Mutations at the interface of a designed nanobody

The target is a polymerase nucleotidyl transferase domain-containing protein from Pseudomonadota.

Target sequence: MYKGWPMIDLREKDRKAICALAASIFPKGAEIWAYGSRVKGTNHDTSDLDLVVRFPEQQSRAEGFSQLADFIEALRDSNIPIIVQVMAWHGIPEHFKTNIQSCYQVLWPVGSDDHG

Starting nanobody, numbered sequentially rather than by an antibody scheme: EVQLVESGGGVVQPGGSLRLSCAASGFTFSKHLMHWVRQAPGKGPEWVSSISKKGSVTLYADSVKGRFTISRDNSKNTLYLQMNSLRPEDTALYYCARTVRRPFSGDFDTSGLDYSSQGTLVTVSS

All structures and outcomes here are computed predictions, not measurements.

The first candidate changes the nanobody's S to D at position 52 and L to W at position 59. Given these mutations, the model expects greatly diminished binding, so the starting design remains the template. Binder S52 hydrogen bonds to target E73, and binder L59 rests on target F65. An aspartate could repel the glutamate and a tryptophan could crowd the ring, but the candidate cannot be placed reliably, so both are conjectures.

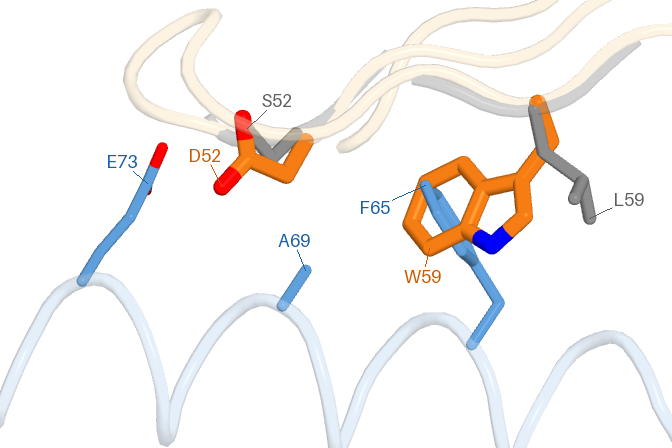
L to W at position 59 and S to D at position 52 near target F65, A69 and E73, with old side chains gray, new ones orange and target residues blue. Here and below, any dashes link polar atoms that lie close in one sampled model; the description keeps to bonds found in a majority of the models.

Next comes V to I at position 57, and the computed verdict is detrimental. Both side chains lie against F65, A69 and I72, a hydrophobic strip on a target helix. The unchanged contacts do not explain the loss, though the extra carbon may be an awkward fit. Valine stays.

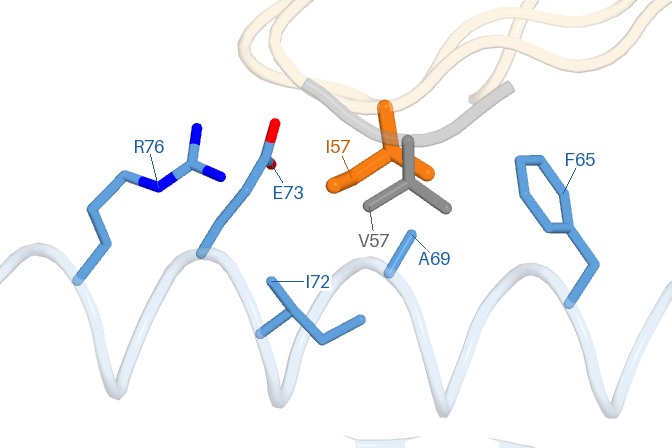
V to I at position 57, with target F65, A69, I72, E73 and R76.

Combining L to D at position 59, F to P at position 104 and F to L at position 108 is predicted to strengthen binding. Binder D59 keeps the contact with target F65 and adds a salt bridge to target R61, against which binder W47 now also settles. Binder F108 had covered target R61, A62 and F65, whereas the leucine only grazes target E63. Position 104 has no persistent contact before or after. Better engagement of the arginine is a plausible cause, but the mutations are not separated. All three enter the template.

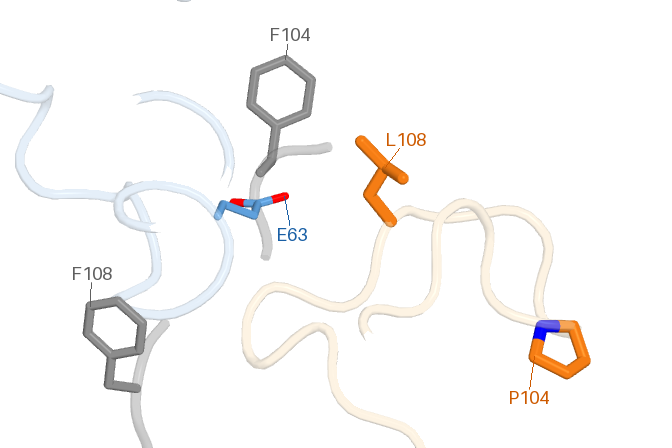
F to L at position 108 and F to P at position 104, with target E63.

Given L to G at position 33 and T to M at position 58, the model expects improved binding. Binder L33 lay against target F65 and S66, while the glycine just brushes the serine. Position 58 only skims target F65 with either side chain. The nanobody shifts, bringing its H35 against target A62, its K53 against target D70 and its S56 against target E73. Removing the leucine may let the surfaces settle together, although the methionine could contribute. Both mutations are carried forward.

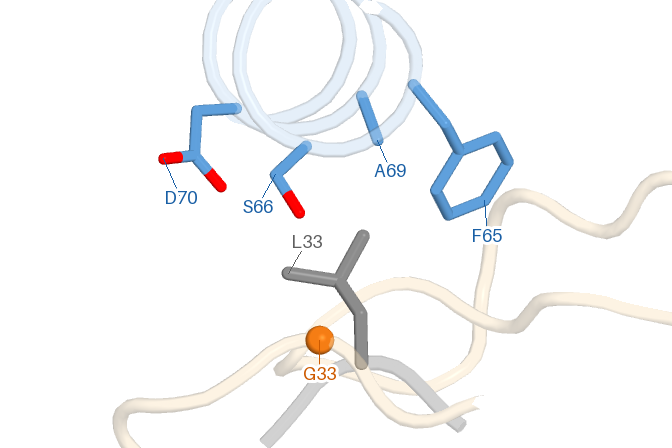
L to G at position 33, with target F65, S66, A69 and D70.

For L to Y at position 113, the predicted verdict is beneficial. Both side chains rest on target A62. Elsewhere, binder V100 gains contact with target E63, while binder P104 leaves target Q58 and binder L108 gives up its contact with target S60 and its backbone hydrogen bond to target R61. The broad ring may cover the small alanine better or reposition the neighboring loop, but the contacts alone do not settle it. The tyrosine joins the template.

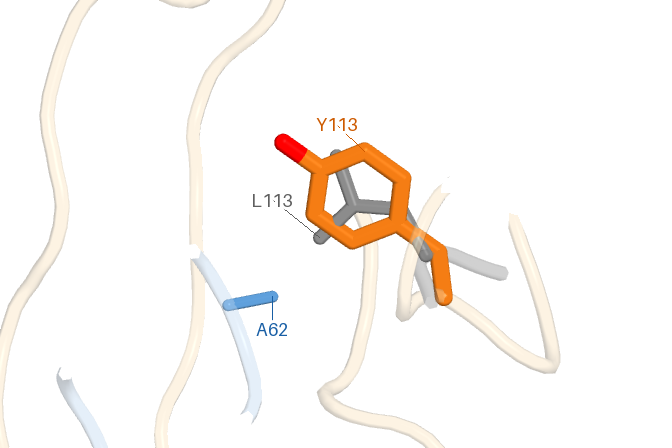
L to Y at position 113, with target A62.

Changing T to F at position 99, D to Y at position 109 and S to L at position 111 is predicted to weaken binding sharply. Binder T99 fits against target A62, E63 and S66 and hydrogen bonds to that serine. Phenylalanine, with no hydroxyl, loses the bond along with the glutamate contact, and neither of the other new residues steadily engages the target. In the shifted pose, binder D59 regains a salt bridge to target R61 that had lapsed in the template, but binder K53 and V100 lose their packing. The template stands.

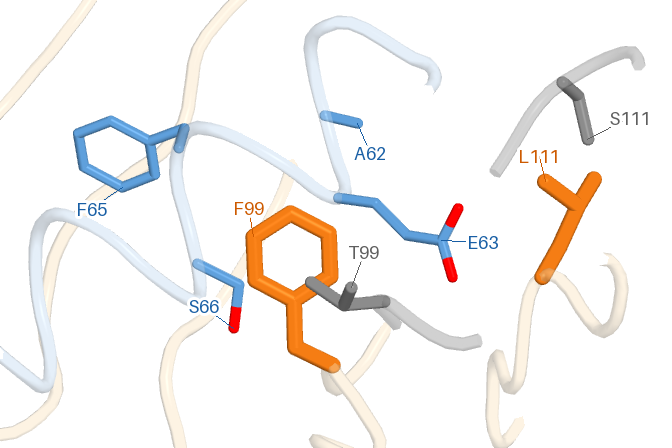
T to F at position 99 and S to L at position 111, with target A62, E63, F65 and S66.

With S to N at position 50, V to I at position 57 and V to N at position 100, the model expects much poorer binding, and none is kept. In the template, binder S50 and V57 both touch target F65, and binder V100 touches target E63. The candidate has no dependable pose to compare. The isoleucine was already unfavorable alone in the starting design, but its share here is unknown.

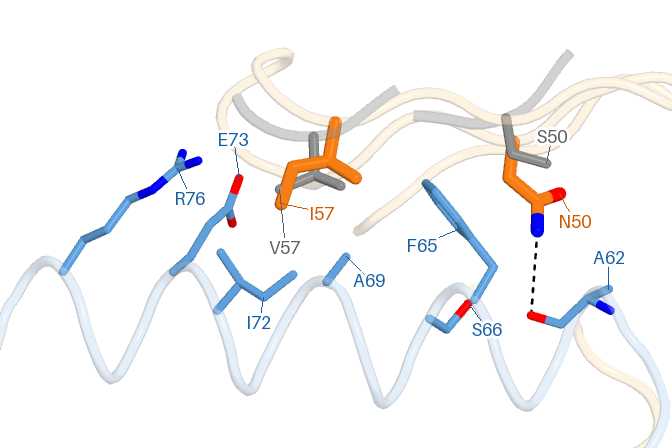
V to I at position 57 and S to N at position 50, with target residues including F65, A69 and I72.

The candidate with I to L at position 51, S to K at position 56 and Y to V at position 113 is computed to be strongly detrimental and is set aside. It removes the binder S56 hydroxyl, which hydrogen bonds to target E73 and R76, and the ring lying on target A62. Binder I51 has only a glancing contact with target F65. The first two losses seem likelier causes, but the model finds no convincing placement.

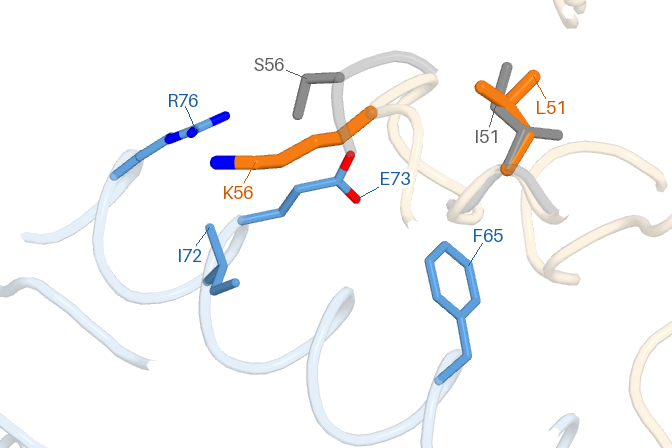
S to K at position 56 and I to L at position 51, with target F65, I72, E73 and R76.

On its own, S to R at position 56 is predicted to weaken binding. Arginine keeps the backbone hydrogen bond to target E73 and forms salt bridges with target E73 and D77, while binder S52 and G55 gain contacts with the same glutamate. What disappears is the serine's side-chain hydrogen bonding to target E73 and R76. Perhaps exposed salt bridges do not repay the cost of ordering and desolvating a long side chain. The template keeps serine.

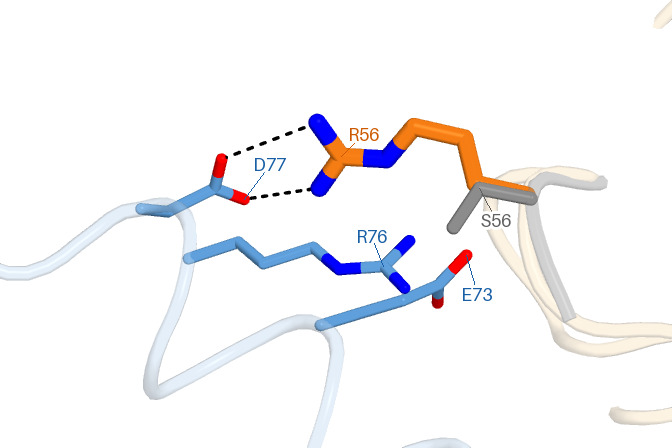
S to R at position 56, with target E73, R76 and D77.

Given I to W at position 51 and K to R at position 54, expected binding falls steeply, and the template is unchanged. Binder K54 lies along target E73, hydrogen bonds to it through the backbone and pairs with target D77. Arginine preserves the charge, so one suspects the tryptophan, at a position that usually faces into the nanobody fold. With no trustworthy pose and neither mutation tested alone, that remains a guess.

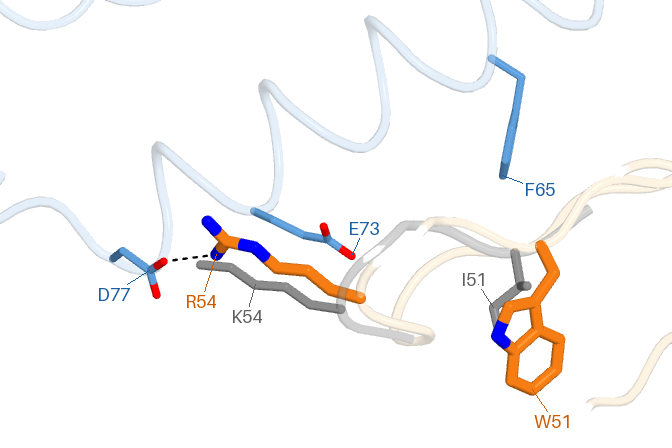
K to R at position 54 and I to W at position 51, with target F65, E73 and D77.

For I to L at position 51, S to A at position 56 and V to I at position 57, the modelled verdict is detrimental. Binder A56 makes no steady contact where serine held target E73 and R76. Binder I57 stays on the hydrophobic strip but loses target E73, and position 51 remains marginal. The missing hydroxyl and the larger isoleucine could both contribute, and none of the mutations is retained.

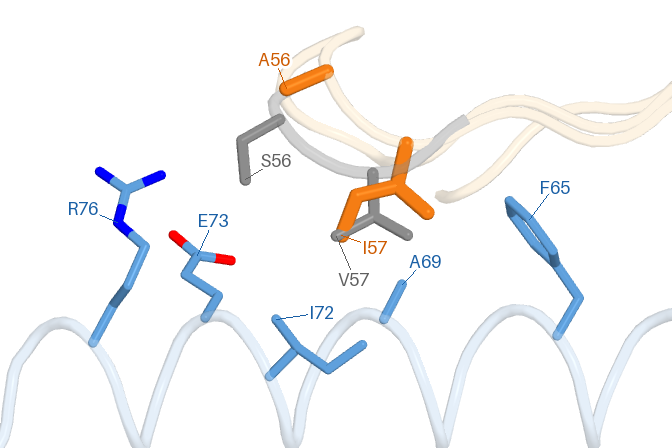
V to I at position 57 and S to A at position 56, with target F65, A69, I72, E73 and R76.

Mutating S to N at position 56 is predicted to weaken binding. Asparagine touches target E73 and preserves the backbone hydrogen bond to it, but does not reproduce the side-chain bonds to target E73 and R76. Polarity alone appears insufficient, and the short reach of the hydroxyl probably matters. Serine stays.

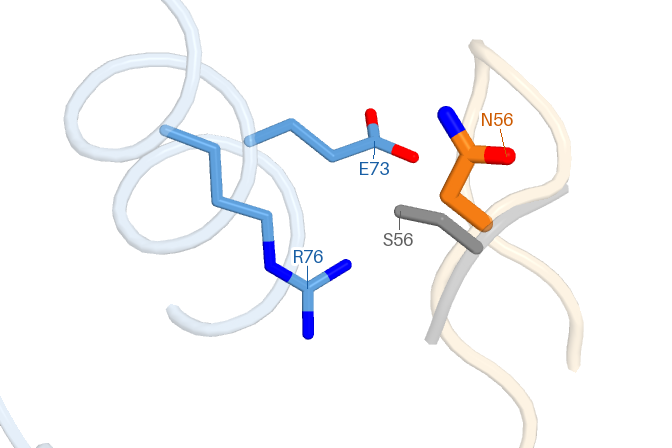
S to N at position 56, with target E73 and R76.

With S to G at position 52, S to D at position 56 and D to T at position 59, the model expects greatly diminished binding. Binder G52 cannot make the serine's hydrogen bond to target E73, and binder D56 puts a negative charge beside that glutamate, though it makes a backbone hydrogen bond to target R76. Binder T59 still meets target F65. Binder L108 recovers target S60 and R61 as binder V100 releases target E63. Trading the glutamate's hydrogen-bond donors for a like charge is the likeliest problem, and the template holds.

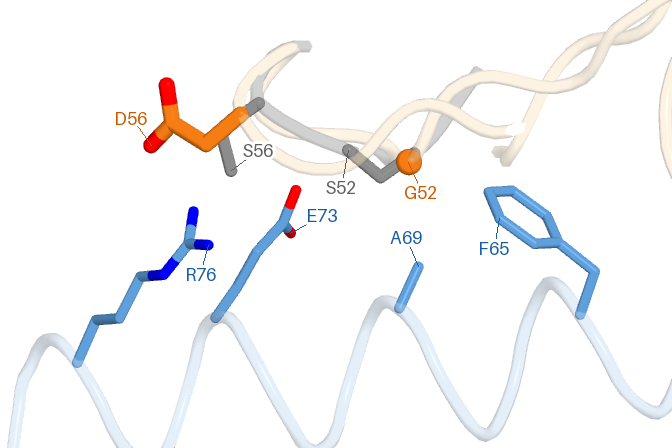
S to D at position 56 and S to G at position 52, with target F65, A69, E73 and R76.

The next candidate carries K to Y at position 53, D to N at position 109 and Y to I at position 113, and the computed verdict is severely detrimental. It removes a positive side chain from beside target D70 and the aromatic ring from target A62, while binder D109 had no stable contact to lose. Either of those removals could matter, but the placement is too uncertain to say. Nothing is carried forward.

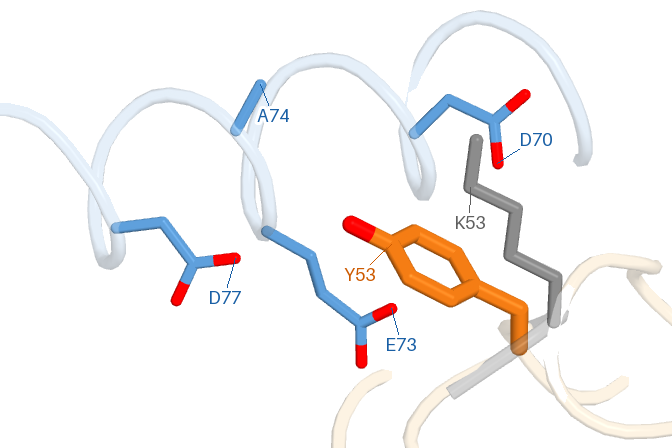
K to Y at position 53, with target D70, E73, A74 and D77.

Together, I to D at position 51 and S to D at position 56 are predicted to weaken binding greatly. Binder D56 forms a salt bridge with target R76 but again sits close to target E73. A hydroxyl can both donate and accept hydrogen bonds, suiting these oppositely charged neighbors, whereas a carboxylate suits only one. Binder D51 just brushes target F65, as isoleucine did, and may put charge into the nanobody's core. Both mutations are dropped.

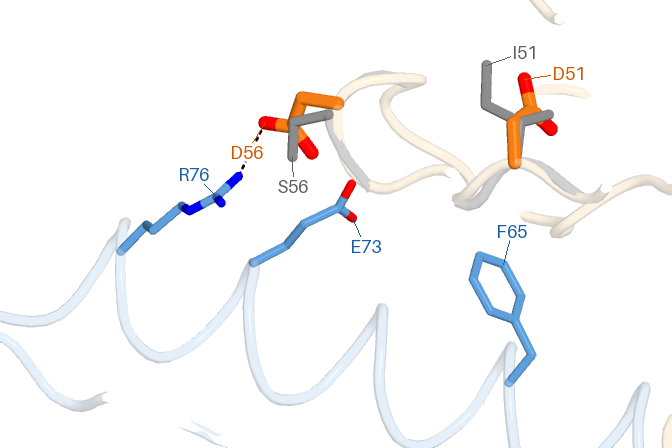
S to D at position 56 and I to D at position 51, with target F65, E73 and R76.

Given I to R at position 51, M to R at position 58 and T to S at position 99, the model expects far weaker binding. Both arginines remain at the fringe of target F65. Binder S99 keeps the hydrogen bond to target S66 but loses threonine's packing against target A62, E63 and S66, suggesting that the methyl group is useful. Binder K53 also leaves target D70, and added contacts from binder W47, S52 and D59 do not rescue the candidate. The arginines may carry their own cost, and the template stays.

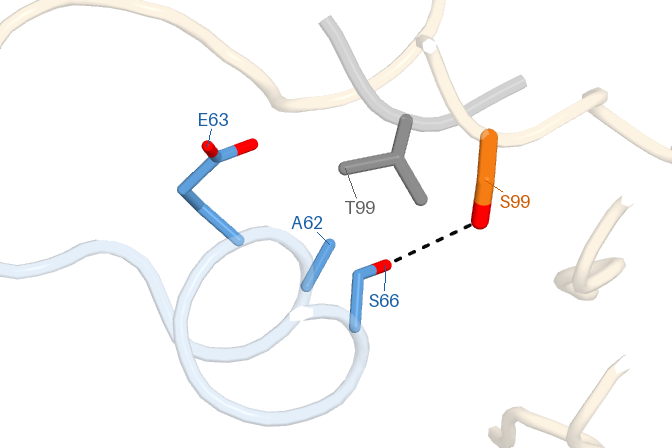
T to S at position 99, with target A62, E63 and S66.

For S to F at position 50, the predicted verdict is strongly detrimental. Serine touches only target F65, while phenylalanine also reaches target S66 and A69. However, binder V57 comes off target F65, and binder T99 loses its hydrogen bond to target S66. The ring seems to act as a wedge, making contacts at its neighbors' expense, and it is not kept.

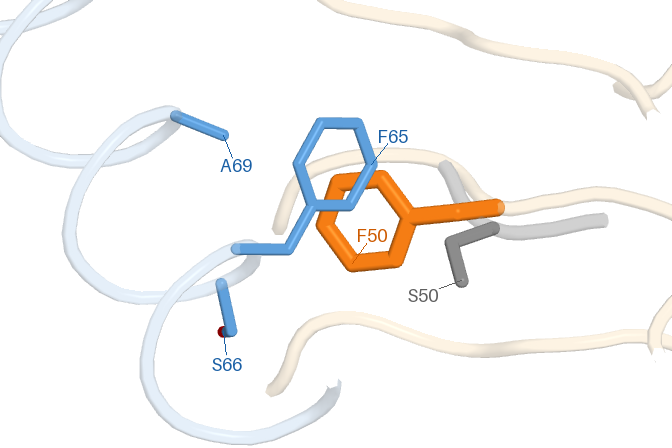
S to F at position 50, with target F65, S66 and A69.

Changing G to Y at position 33 is predicted to weaken binding sharply. Where glycine hardly reached target S66, tyrosine presses on target F65 and S66 and hydrogen bonds to the serine's backbone and to target D70. The pose shifts, restoring the salt bridge from binder D59 to target R61 but pulling binder H35 and T99 off target A62 and binder K53 off target D70. Bulk here probably prevents close approach, consistent with the earlier gain when leucine was removed. Glycine stays.

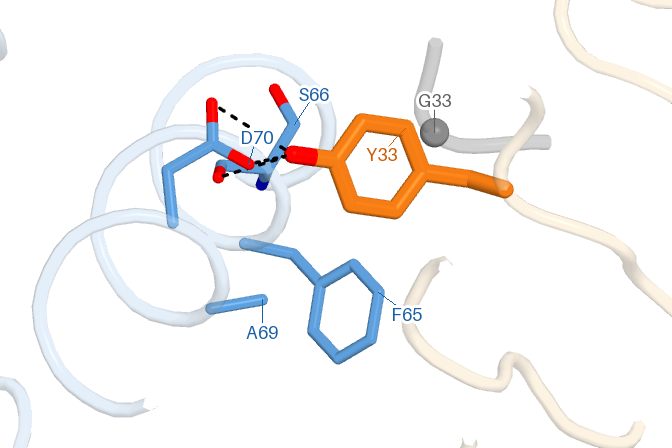
G to Y at position 33, with target F65, S66, A69 and D70.

The best design overall is therefore the fifth candidate, with a confidently modelled interface and far better predicted binding than the start. It carries L to G at position 33, T to M at position 58, L to D at position 59, F to P at position 104, F to L at position 108 and L to Y at position 113.

Its sequence: EVQLVESGGGVVQPGGSLRLSCAASGFTFSKHGMHWVRQAPGKGPEWVSSISKKGSVMDYADSVKGRFTISRDNSKNTLYLQMNSLRPEDTALYYCARTVRRPPSGDLDTSGYDYSSQGTLVTVSS

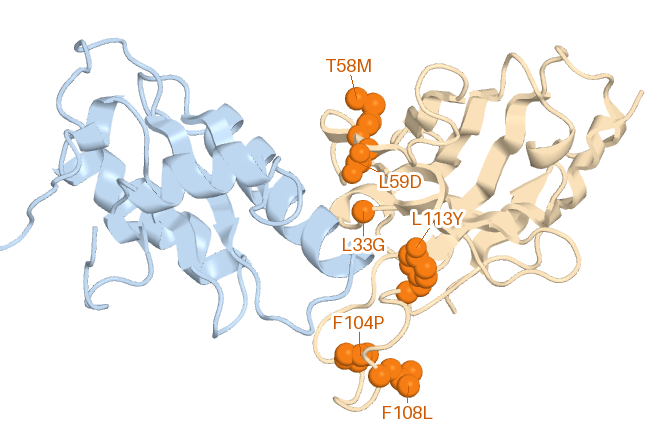
The whole final complex, with the target pale blue, the binder pale orange and side chains that differ from the start as orange spheres.

The predictions favor a binder that lies close along the target's helical surface from R61 to D77. At one end, binder W47 meets target R61, binder H35 and an aromatic Y113 cover target A62, and binder V100 meets target E63. Threonine at binder position 99 supplies both packing and a hydroxyl for target S66. In the middle, compact side chains are preferred: glycine at binder position 33, serine at 50 against target F65, and valine at 57 on target F65, A69 and I72. Binder D59 also touches that phenylalanine, though its benefit is never isolated and its salt bridge does not persist.

At the other end, the favored design offers small hydroxyls at binder positions 52 and 56 to target E73, with the latter also holding target R76, and lysines at binder positions 53 and 54 to target D70 and D77. The predictions argue against large rings at binder positions 33 and 50, negative charge beside target E73 and every tested replacement of binder S56. Changes to binder I51 also fare poorly, although always alongside other mutations. Extra contacts are no assurance of stronger predicted binding, particularly when they displace ones that already fit.